Redesigning a minibinder against an Smr domain-containing protein

The most distinctive residue of this site is a phenylalanine in a loop with an arginine on either side of it, a greasy aromatic ring in a strongly positive neighborhood. The target is an Smr domain-containing protein from Acidithiobacillus, and the binder is a minibinder of 75 residues. Both the structures and the effects on binding described here were computed from modelled interfaces, and none was measured.

The target has the sequence MESGDEWLYLRSGLSPALLRDLRRGRFRIQERLDLHGCTVEDARTELATFLREARQWRWTCICVIHGKGLGSPGRVPVLKRLVGGWLMRHQEVLAFAQARPEEGGSGALRVLLGWPRRR
The starting binder has the sequence MRLFESFEEFLEYLGENAPELLEEYSEEDLRLLFAFLNYNPNPDGPPLTAESLQAHMEYTLEYGDPEDYAEFAEE

The phenylalanine is the target's Phe27, between Arg26 and Arg28. In the starting model, the binder's Phe36 and Asn40 on helix 3 and His56 on helix 4 packed against it. Further along helix 4, the binder's Ala55 and Tyr59 covered a greasy patch that included the target's Leu18, Leu94 and Leu112. Beyond that, the binder's Asp65 and Asp68 formed salt bridges with the target's Arg58 and Arg118. This starting design was the first incumbent, the design against which each variant was compared.

The first variant combined p.Pro47Ser, p.Glu51Arg and p.Ala55Val. In the incumbent, Pro47 made only slight contact with the target's Arg26, Glu51 formed a salt bridge with Arg20, and Ala55 packed on Leu18. Relative to the incumbent, the three changes together were predicted to weaken the association with the target greatly, and the starting design was kept. The model gave no reliable placement for the variant, so its contacts could not be compared. Arg51 would have set a positive charge near the target's Arg20, a likely cost, but the three effects cannot be separated.

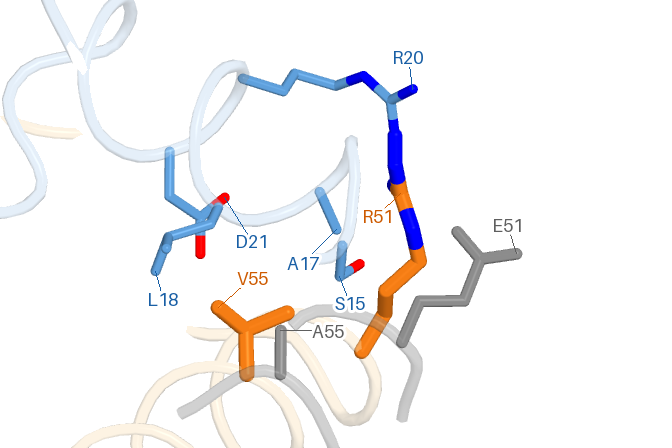
The changes p.Ala55Val and p.Glu51Arg near the target's Ser15, Ala17, Leu18, Arg20 and Asp21, with old side chains in gray, new ones in orange and target residues in blue. Throughout, dashed lines are the polar contacts of just the one model drawn; the text goes by what most predictions agree on, which may be fewer bonds.

The next variant carried p.Gly45Asn alone. Gly45 lay in a loop and only grazed the target's Gly25 and Arg26. The variant's predicted grip on the target was about as tight as before, and the incumbent stayed. Asn45 now packed on Arg26, but three contacts made by the binder's Asn40, Asn42 and Pro46 disappeared, which may have offset the gain.

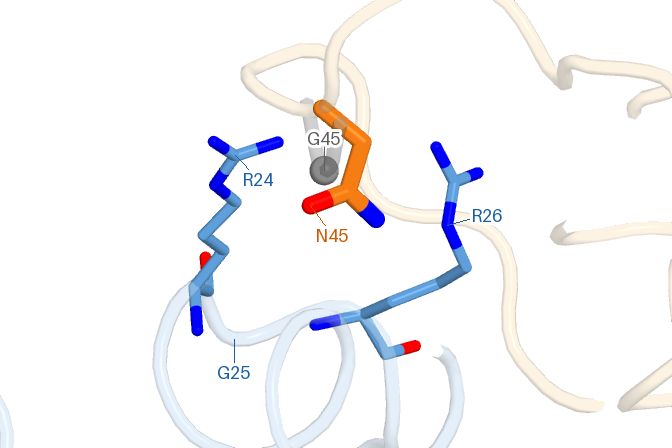
The change p.Gly45Asn beside the target's Arg24, Gly25 and Arg26.

Attention then moved to helix 4 and p.His56Arg. His56 hydrogen-bonded to the target's Asp21 and packed on Phe27. The variant was annotated, as a prediction, as affinity-lowering, and the incumbent was retained. Arg56 formed a salt bridge with Asp21 and still packed on Phe27, yet it also came close to the target's Arg26. Repulsion between those two positive charges may have outweighed the new salt bridge.

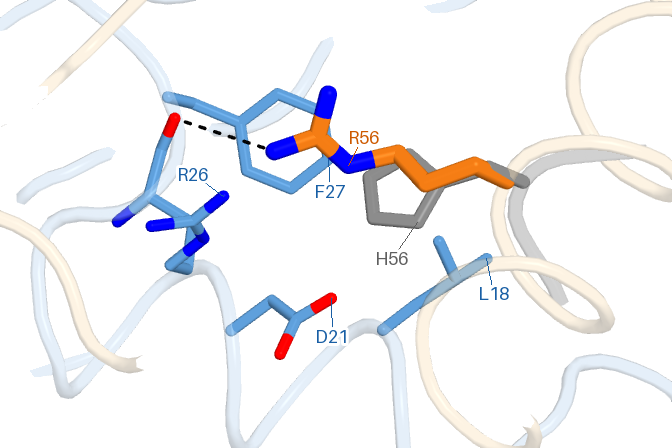
The change p.His56Arg near the target's Leu18, Asp21, Arg26 and Phe27.

On helix 5, p.Glu67Asp shortened a side chain that packed on the target's Arg118 while keeping its negative charge. Relative to the incumbent, the change was predicted to leave the association with the target nearly unaltered, and it was not carried forward. Asp67 hardly reached Arg118, which suggests that this packing contributed little.

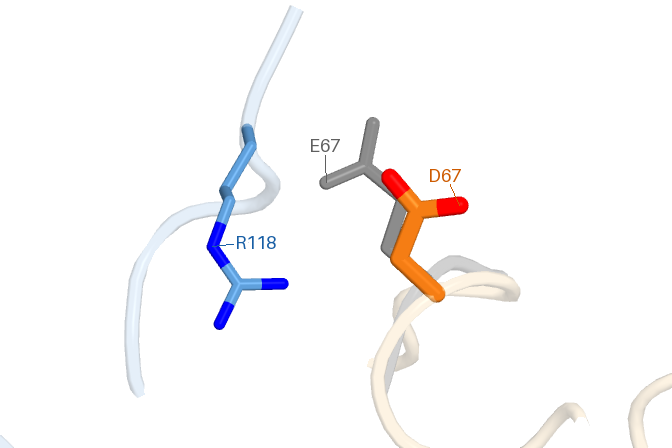
The change p.Glu67Asp opposite the target's Arg118.

Ala55 returned in the next variant, this time by itself, as p.Ala55Phe. The small alanine packed on the target's Leu18. The variant's grip on the target was predicted to be far looser than before, and the incumbent stayed. No dependable pose was obtained, so there were no new contacts to read. A likely reason is size: a phenylalanine ring needs much more room than a methyl group.

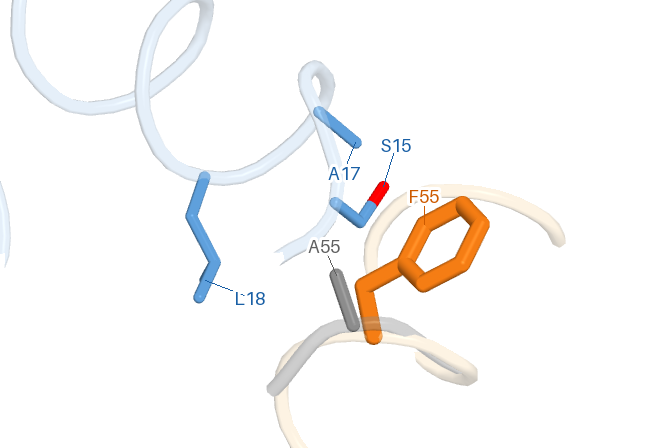
The change p.Ala55Phe near the target's Ser15, Ala17 and Leu18.

Another variant joined p.Pro46Trp, p.His56Val and p.Tyr59Ser. Pro46 packed on the target's Arg24 and Arg26 and hydrogen-bonded to Arg26 through its own backbone. His56 made the contacts with Asp21 and Phe27 already described. Tyr59 packed on Leu18, Leu94 and Leu112, and its side chain hydrogen-bonded to the backbone of Leu113. The variant was annotated, again by prediction, as strongly affinity-lowering, and the incumbent held. The model could not place it with confidence. Serine is too small to replace the greasy surface of tyrosine, which may have contributed, though the changes were not tested apart.

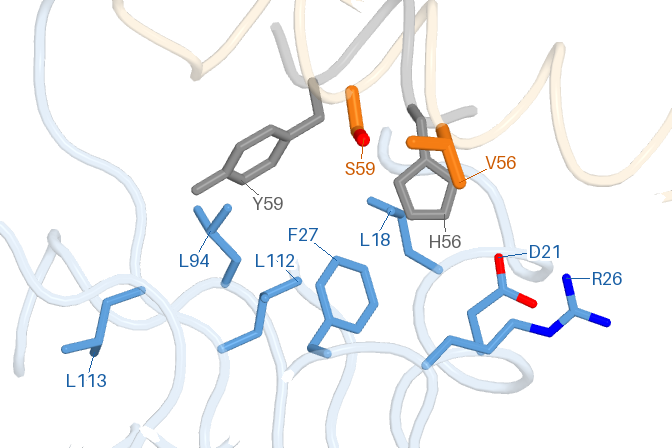
The changes p.Tyr59Ser and p.His56Val near the target's Leu18, Asp21, Arg26, Phe27, Leu94, Leu112 and Leu113.

The following variant, p.Ser52Asp, altered a helix 4 residue whose side chain hydrogen-bonded to the target's Asp21. Relative to the incumbent, it was predicted to leave the association with the target about the same, and the incumbent was kept. Asp52 gained a salt bridge with the target's Arg20 but sat close to the like charge of Asp21. Attraction and repulsion may have roughly cancelled.

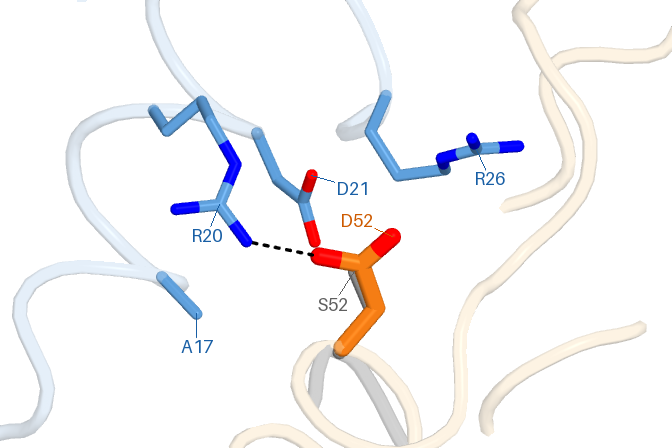
The change p.Ser52Asp among the target's Ala17, Arg20, Asp21 and Arg26.

Next came p.Pro46Gly, p.Tyr59Glu and p.Leu61Ile together. Pro46 and Tyr59 still had the contacts given above, while Leu61 hydrogen-bonded to the target's Arg117 through its backbone. The variant's grip was predicted to be much looser than before, and the incumbent remained. There was again no trustworthy pose. Glu59 would have brought a charge to a patch lined with leucines, a plausible cost, but the other two changes may have shared in the loss.

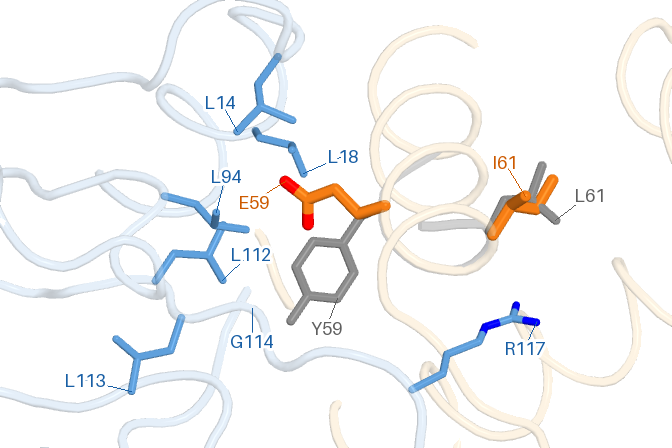
The changes p.Tyr59Glu and p.Leu61Ile, with the variant laid onto the earlier design's pose, near the target's Leu14, Leu18, Leu94, Leu112, Leu113, Gly114 and Arg117.

With p.Glu67Gln, the side chain facing the target's Arg118 kept its length but lost its charge. The variant was annotated as affinity-preserving, a predicted result close to the incumbent's, and the incumbent stayed. Gln67 packed on Arg118 as Glu67 had, so the negative charge appeared to matter little here.

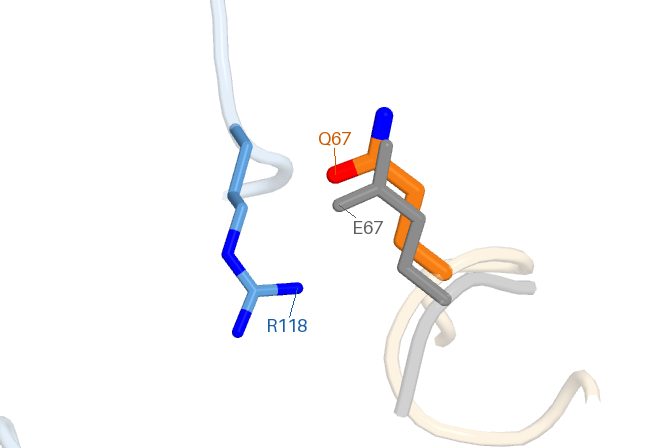
The change p.Glu67Gln opposite the target's Arg118.

The next variant combined p.Ala55Tyr, p.Gly64Glu and p.Asp68Glu. Ala55 packed on the target's Leu18, and Gly64 hydrogen-bonded to Arg117 through its backbone. Asp68 packed on Arg58 and formed salt bridges with Arg58 and Arg118. Relative to the incumbent, the set was predicted to weaken the association with the target severely, and it was set aside. The pose was too uncertain to interpret. The bulk of Tyr55 is a reasonable suspect, since the similarly large Phe55 had fared badly alone, but the trial did not isolate it.

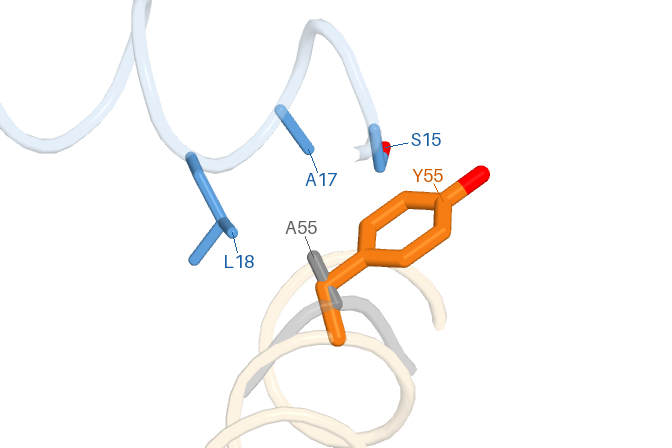
The change p.Ala55Tyr near the target's Ser15, Ala17 and Leu18.

Arginine at position 56 was then tried in new company: p.Glu24Gln, p.Pro41Ala and p.His56Arg. Glu24, on helix 2, had no steady contact with the target. Pro41 hydrogen-bonded to the target's Arg28 through its backbone, and His56 still engaged Asp21 and Phe27. The variant's grip on the target was predicted to be tighter than before, so all three changes were carried forward in a new incumbent. Arg56 formed the salt bridge with Asp21, packed on Phe27 and now also hydrogen-bonded to the backbone of Arg26. Ala41 only brushed Arg28, but the backbones of Tyr39 and Asn40 took up hydrogen bonds with that residue. Since p.His56Arg alone had been predicted to bind less well, its value seemed to depend on its companions, and no single change can be credited.

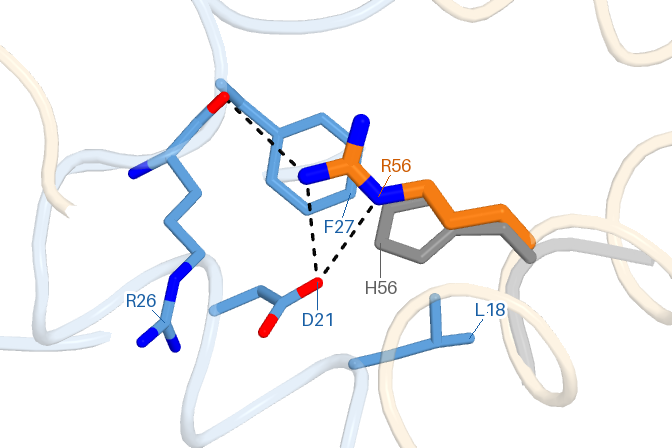
The change p.His56Arg near the target's Leu18, Asp21, Arg26 and Phe27.

Against this new incumbent, a variant brought together p.Ser52Asp, p.Tyr59Phe and p.Leu61Asn. Ser52 hydrogen-bonded to the target's Asp21. Tyr59 packed on Leu94 and Leu112 and hydrogen-bonded to the backbone of Leu113, and the backbone of Leu61 hydrogen-bonded to Arg117. The variant was annotated as strongly affinity-lowering, a prediction that left the incumbent in place. Phe59 kept the greasy packing but lost the hydrogen bond to Leu113, and Asn61 hardly met Arg117. Asp52 paired with Arg26 while crowding Asp21. The lost hydrogen bonds may explain part of the drop, especially as p.Ser52Asp alone had made little difference in the earlier background.

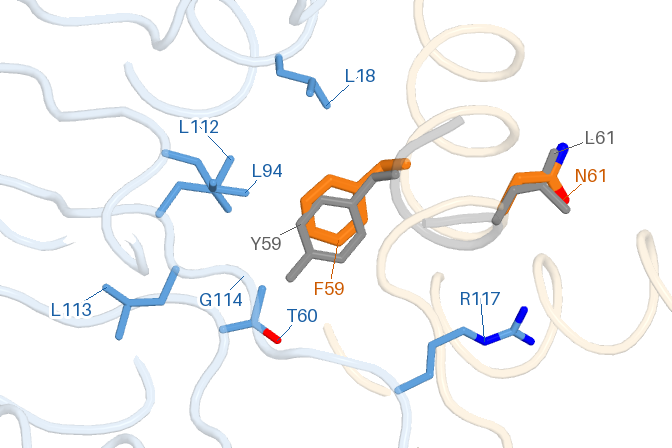
The changes p.Tyr59Phe and p.Leu61Asn near the target's Leu18, Thr60, Leu94, Leu112, Leu113, Gly114 and Arg117.

The change p.Gly45Asn was then repeated in the new background, where Gly45 only skimmed the target's Gly25. Relative to the incumbent, it was again predicted to leave the association with the target much the same, and it was not adopted. The side chain of Asn45 hydrogen-bonded to the backbone of Arg24, but Pro46 lost its packing on Arg24 and Pro47 its backbone hydrogen bond to Arg26. As before, gains and losses may have balanced.

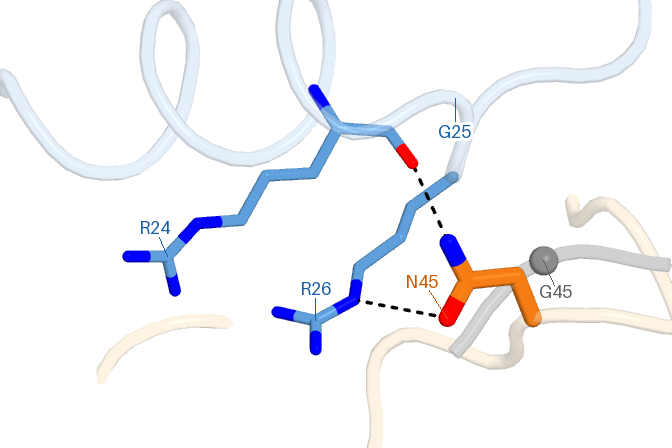
The change p.Gly45Asn, made in the newer background, beside the target's Arg24, Gly25 and Arg26.

On helix 3, p.Phe36His replaced a ring that packed on the target's Phe27 and Thr60. The variant's grip was predicted to be far tighter than before, and it became the incumbent, adding His36 to the three changes already carried. His36 itself only grazed Phe27. Asn40 now packed on Thr60 and Ala55 on Ala17, while Arg56 lost its hydrogen bond to the backbone of Arg26. These modest shifts do not account for so large a gain. Histidine is more polar than phenylalanine, which may suit a position with so little contact, but that is only a guess.

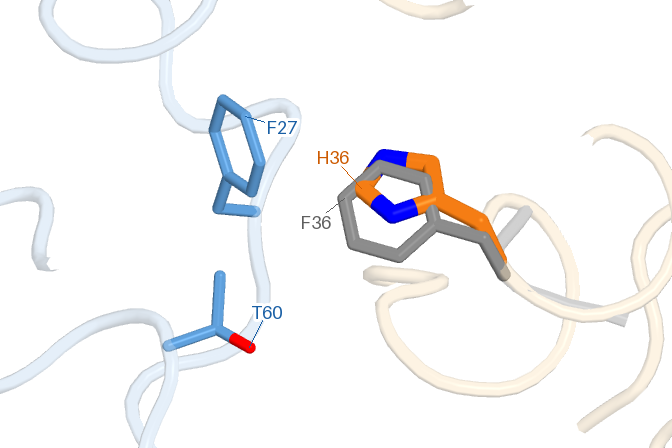
The change p.Phe36His near the target's Phe27 and Thr60.

A variant with p.Asn40Thr, p.Asn42Asp and p.Gly45Glu followed. Asn40 packed on the target's Phe27 and Thr60, hydrogen-bonded to Thr60, and shared a backbone-to-backbone hydrogen bond with Arg28. The side chain of Asn42 hydrogen-bonded to the backbone of Gly25 and packed on Arg28, while Gly45 made only faint contact with Gly25. The variant was annotated, by prediction, as affinity-lowering, and the incumbent was kept. Thr40 lost both contacts with Thr60, and Asp42 nearly let go of Gly25 and Arg28. Glu45 did pack on Arg26, but that seemingly did not make up for the lost polar contacts.

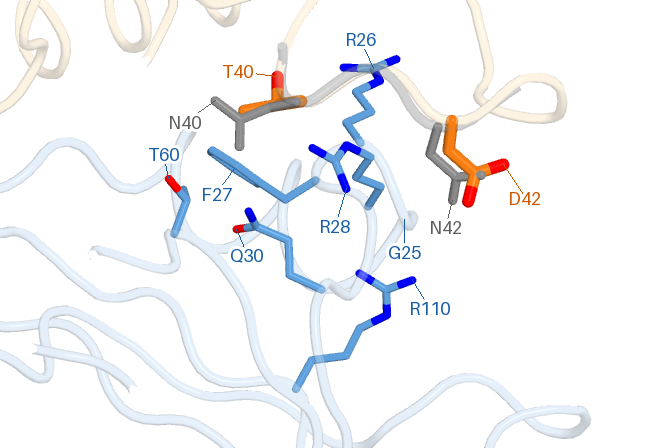
The changes p.Asn40Thr and p.Asn42Asp near the target's Gly25, Arg26, Phe27, Arg28, Gln30, Thr60 and Arg110.

Position 40 was then changed alone, as p.Asn40Glu, in the same incumbent and from the same set of contacts. Relative to the incumbent, the change was predicted to weaken the association with the target greatly, and Asn40 stayed. Glu40 still packed on Phe27 and Thr60 and kept the backbone hydrogen bond with Arg28, but the hydrogen bond to Thr60 was gone. Its loss, together with the added charge, may have been responsible.

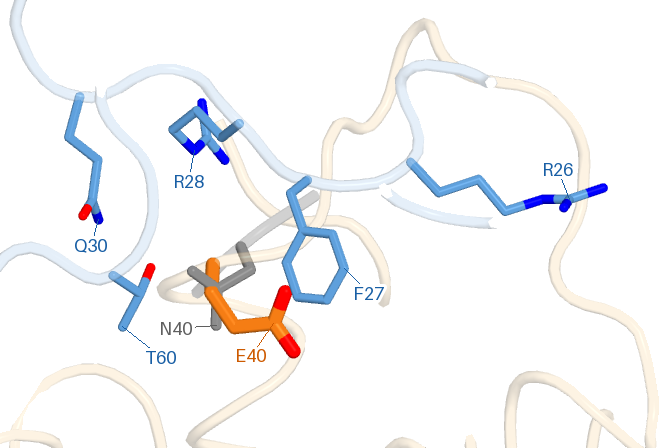
The change p.Asn40Glu near the target's Arg26, Phe27, Arg28, Gln30 and Thr60.

Another variant combined p.Pro47Met, p.Asp65Arg and p.Glu67Lys. Pro47 hydrogen-bonded to the target's Arg26 through its backbone. Asp65 formed salt bridges with Arg58 and Arg118 and hydrogen-bonded to the backbone of Arg118, while Glu67 packed on Arg118 and formed a salt bridge with it. The variant's grip on the target was predicted to be far looser than before, and the incumbent was retained. Arg65 lost those salt bridges and lay near the like charge of Arg117, Lys67 moved onto Trp57, and Met47 scarcely touched Arg26. Reversing charge beside so many arginines probably hurt, though the share of each change is unknown.

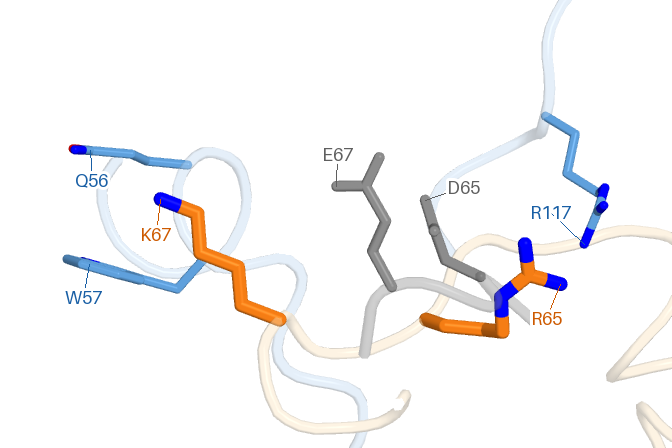
The changes p.Asp65Arg and p.Glu67Lys, with the old binder laid onto the new pose, near the target's Gln56, Trp57 and Arg117.

The overall best design was therefore the variant that introduced p.Phe36His, which also carried p.Glu24Gln, p.Pro41Ala and p.His56Arg. It was predicted to bind far better than the starting design.

The final binder has the sequence MRLFESFEEFLEYLGENAPELLEQYSEEDLRLLFAHLNYNANPDGPPLTAESLQARMEYTLEYGDPEDYAEFAEE

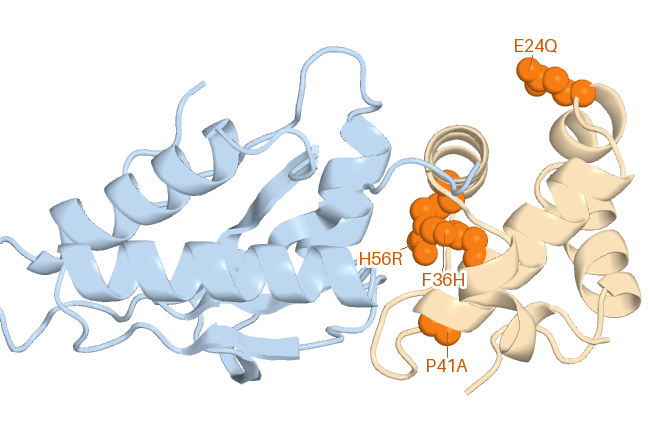
The whole final complex, with the target in pale blue, the binder in pale orange and the side chains that differ from the start shown as orange spheres.

Taken together, the predictions favor a binder that meets this target with three kinds of surface. Around Phe27 and Thr60, they favor asparagine at position 40, whose side chain can both pack and hydrogen-bond; glutamate there was costly by itself. Histidine was strongly favored over phenylalanine at position 36, for reasons the contacts leave open. Arginine at 56 can pair with Asp21, but it was favored only alongside p.Glu24Gln and p.Pro41Ala.

Over the leucine patch, the predictions favor a small residue at 55, where phenylalanine alone was very unfavorable. They also favor tyrosine at 59, which offers both a greasy ring and a hydrogen bond to Leu113. Every replacement of Tyr59 fared badly, though always with other changes present. Facing Arg58 and Arg118, the acidic Asp65 and Asp68 suit the positive surface, and adding positive charge there looks unwise, although that too was tested only in combination. Positions 45 and 67 tolerated the single changes tried, as did 52 in the starting background, so they offer less leverage than the residues around them.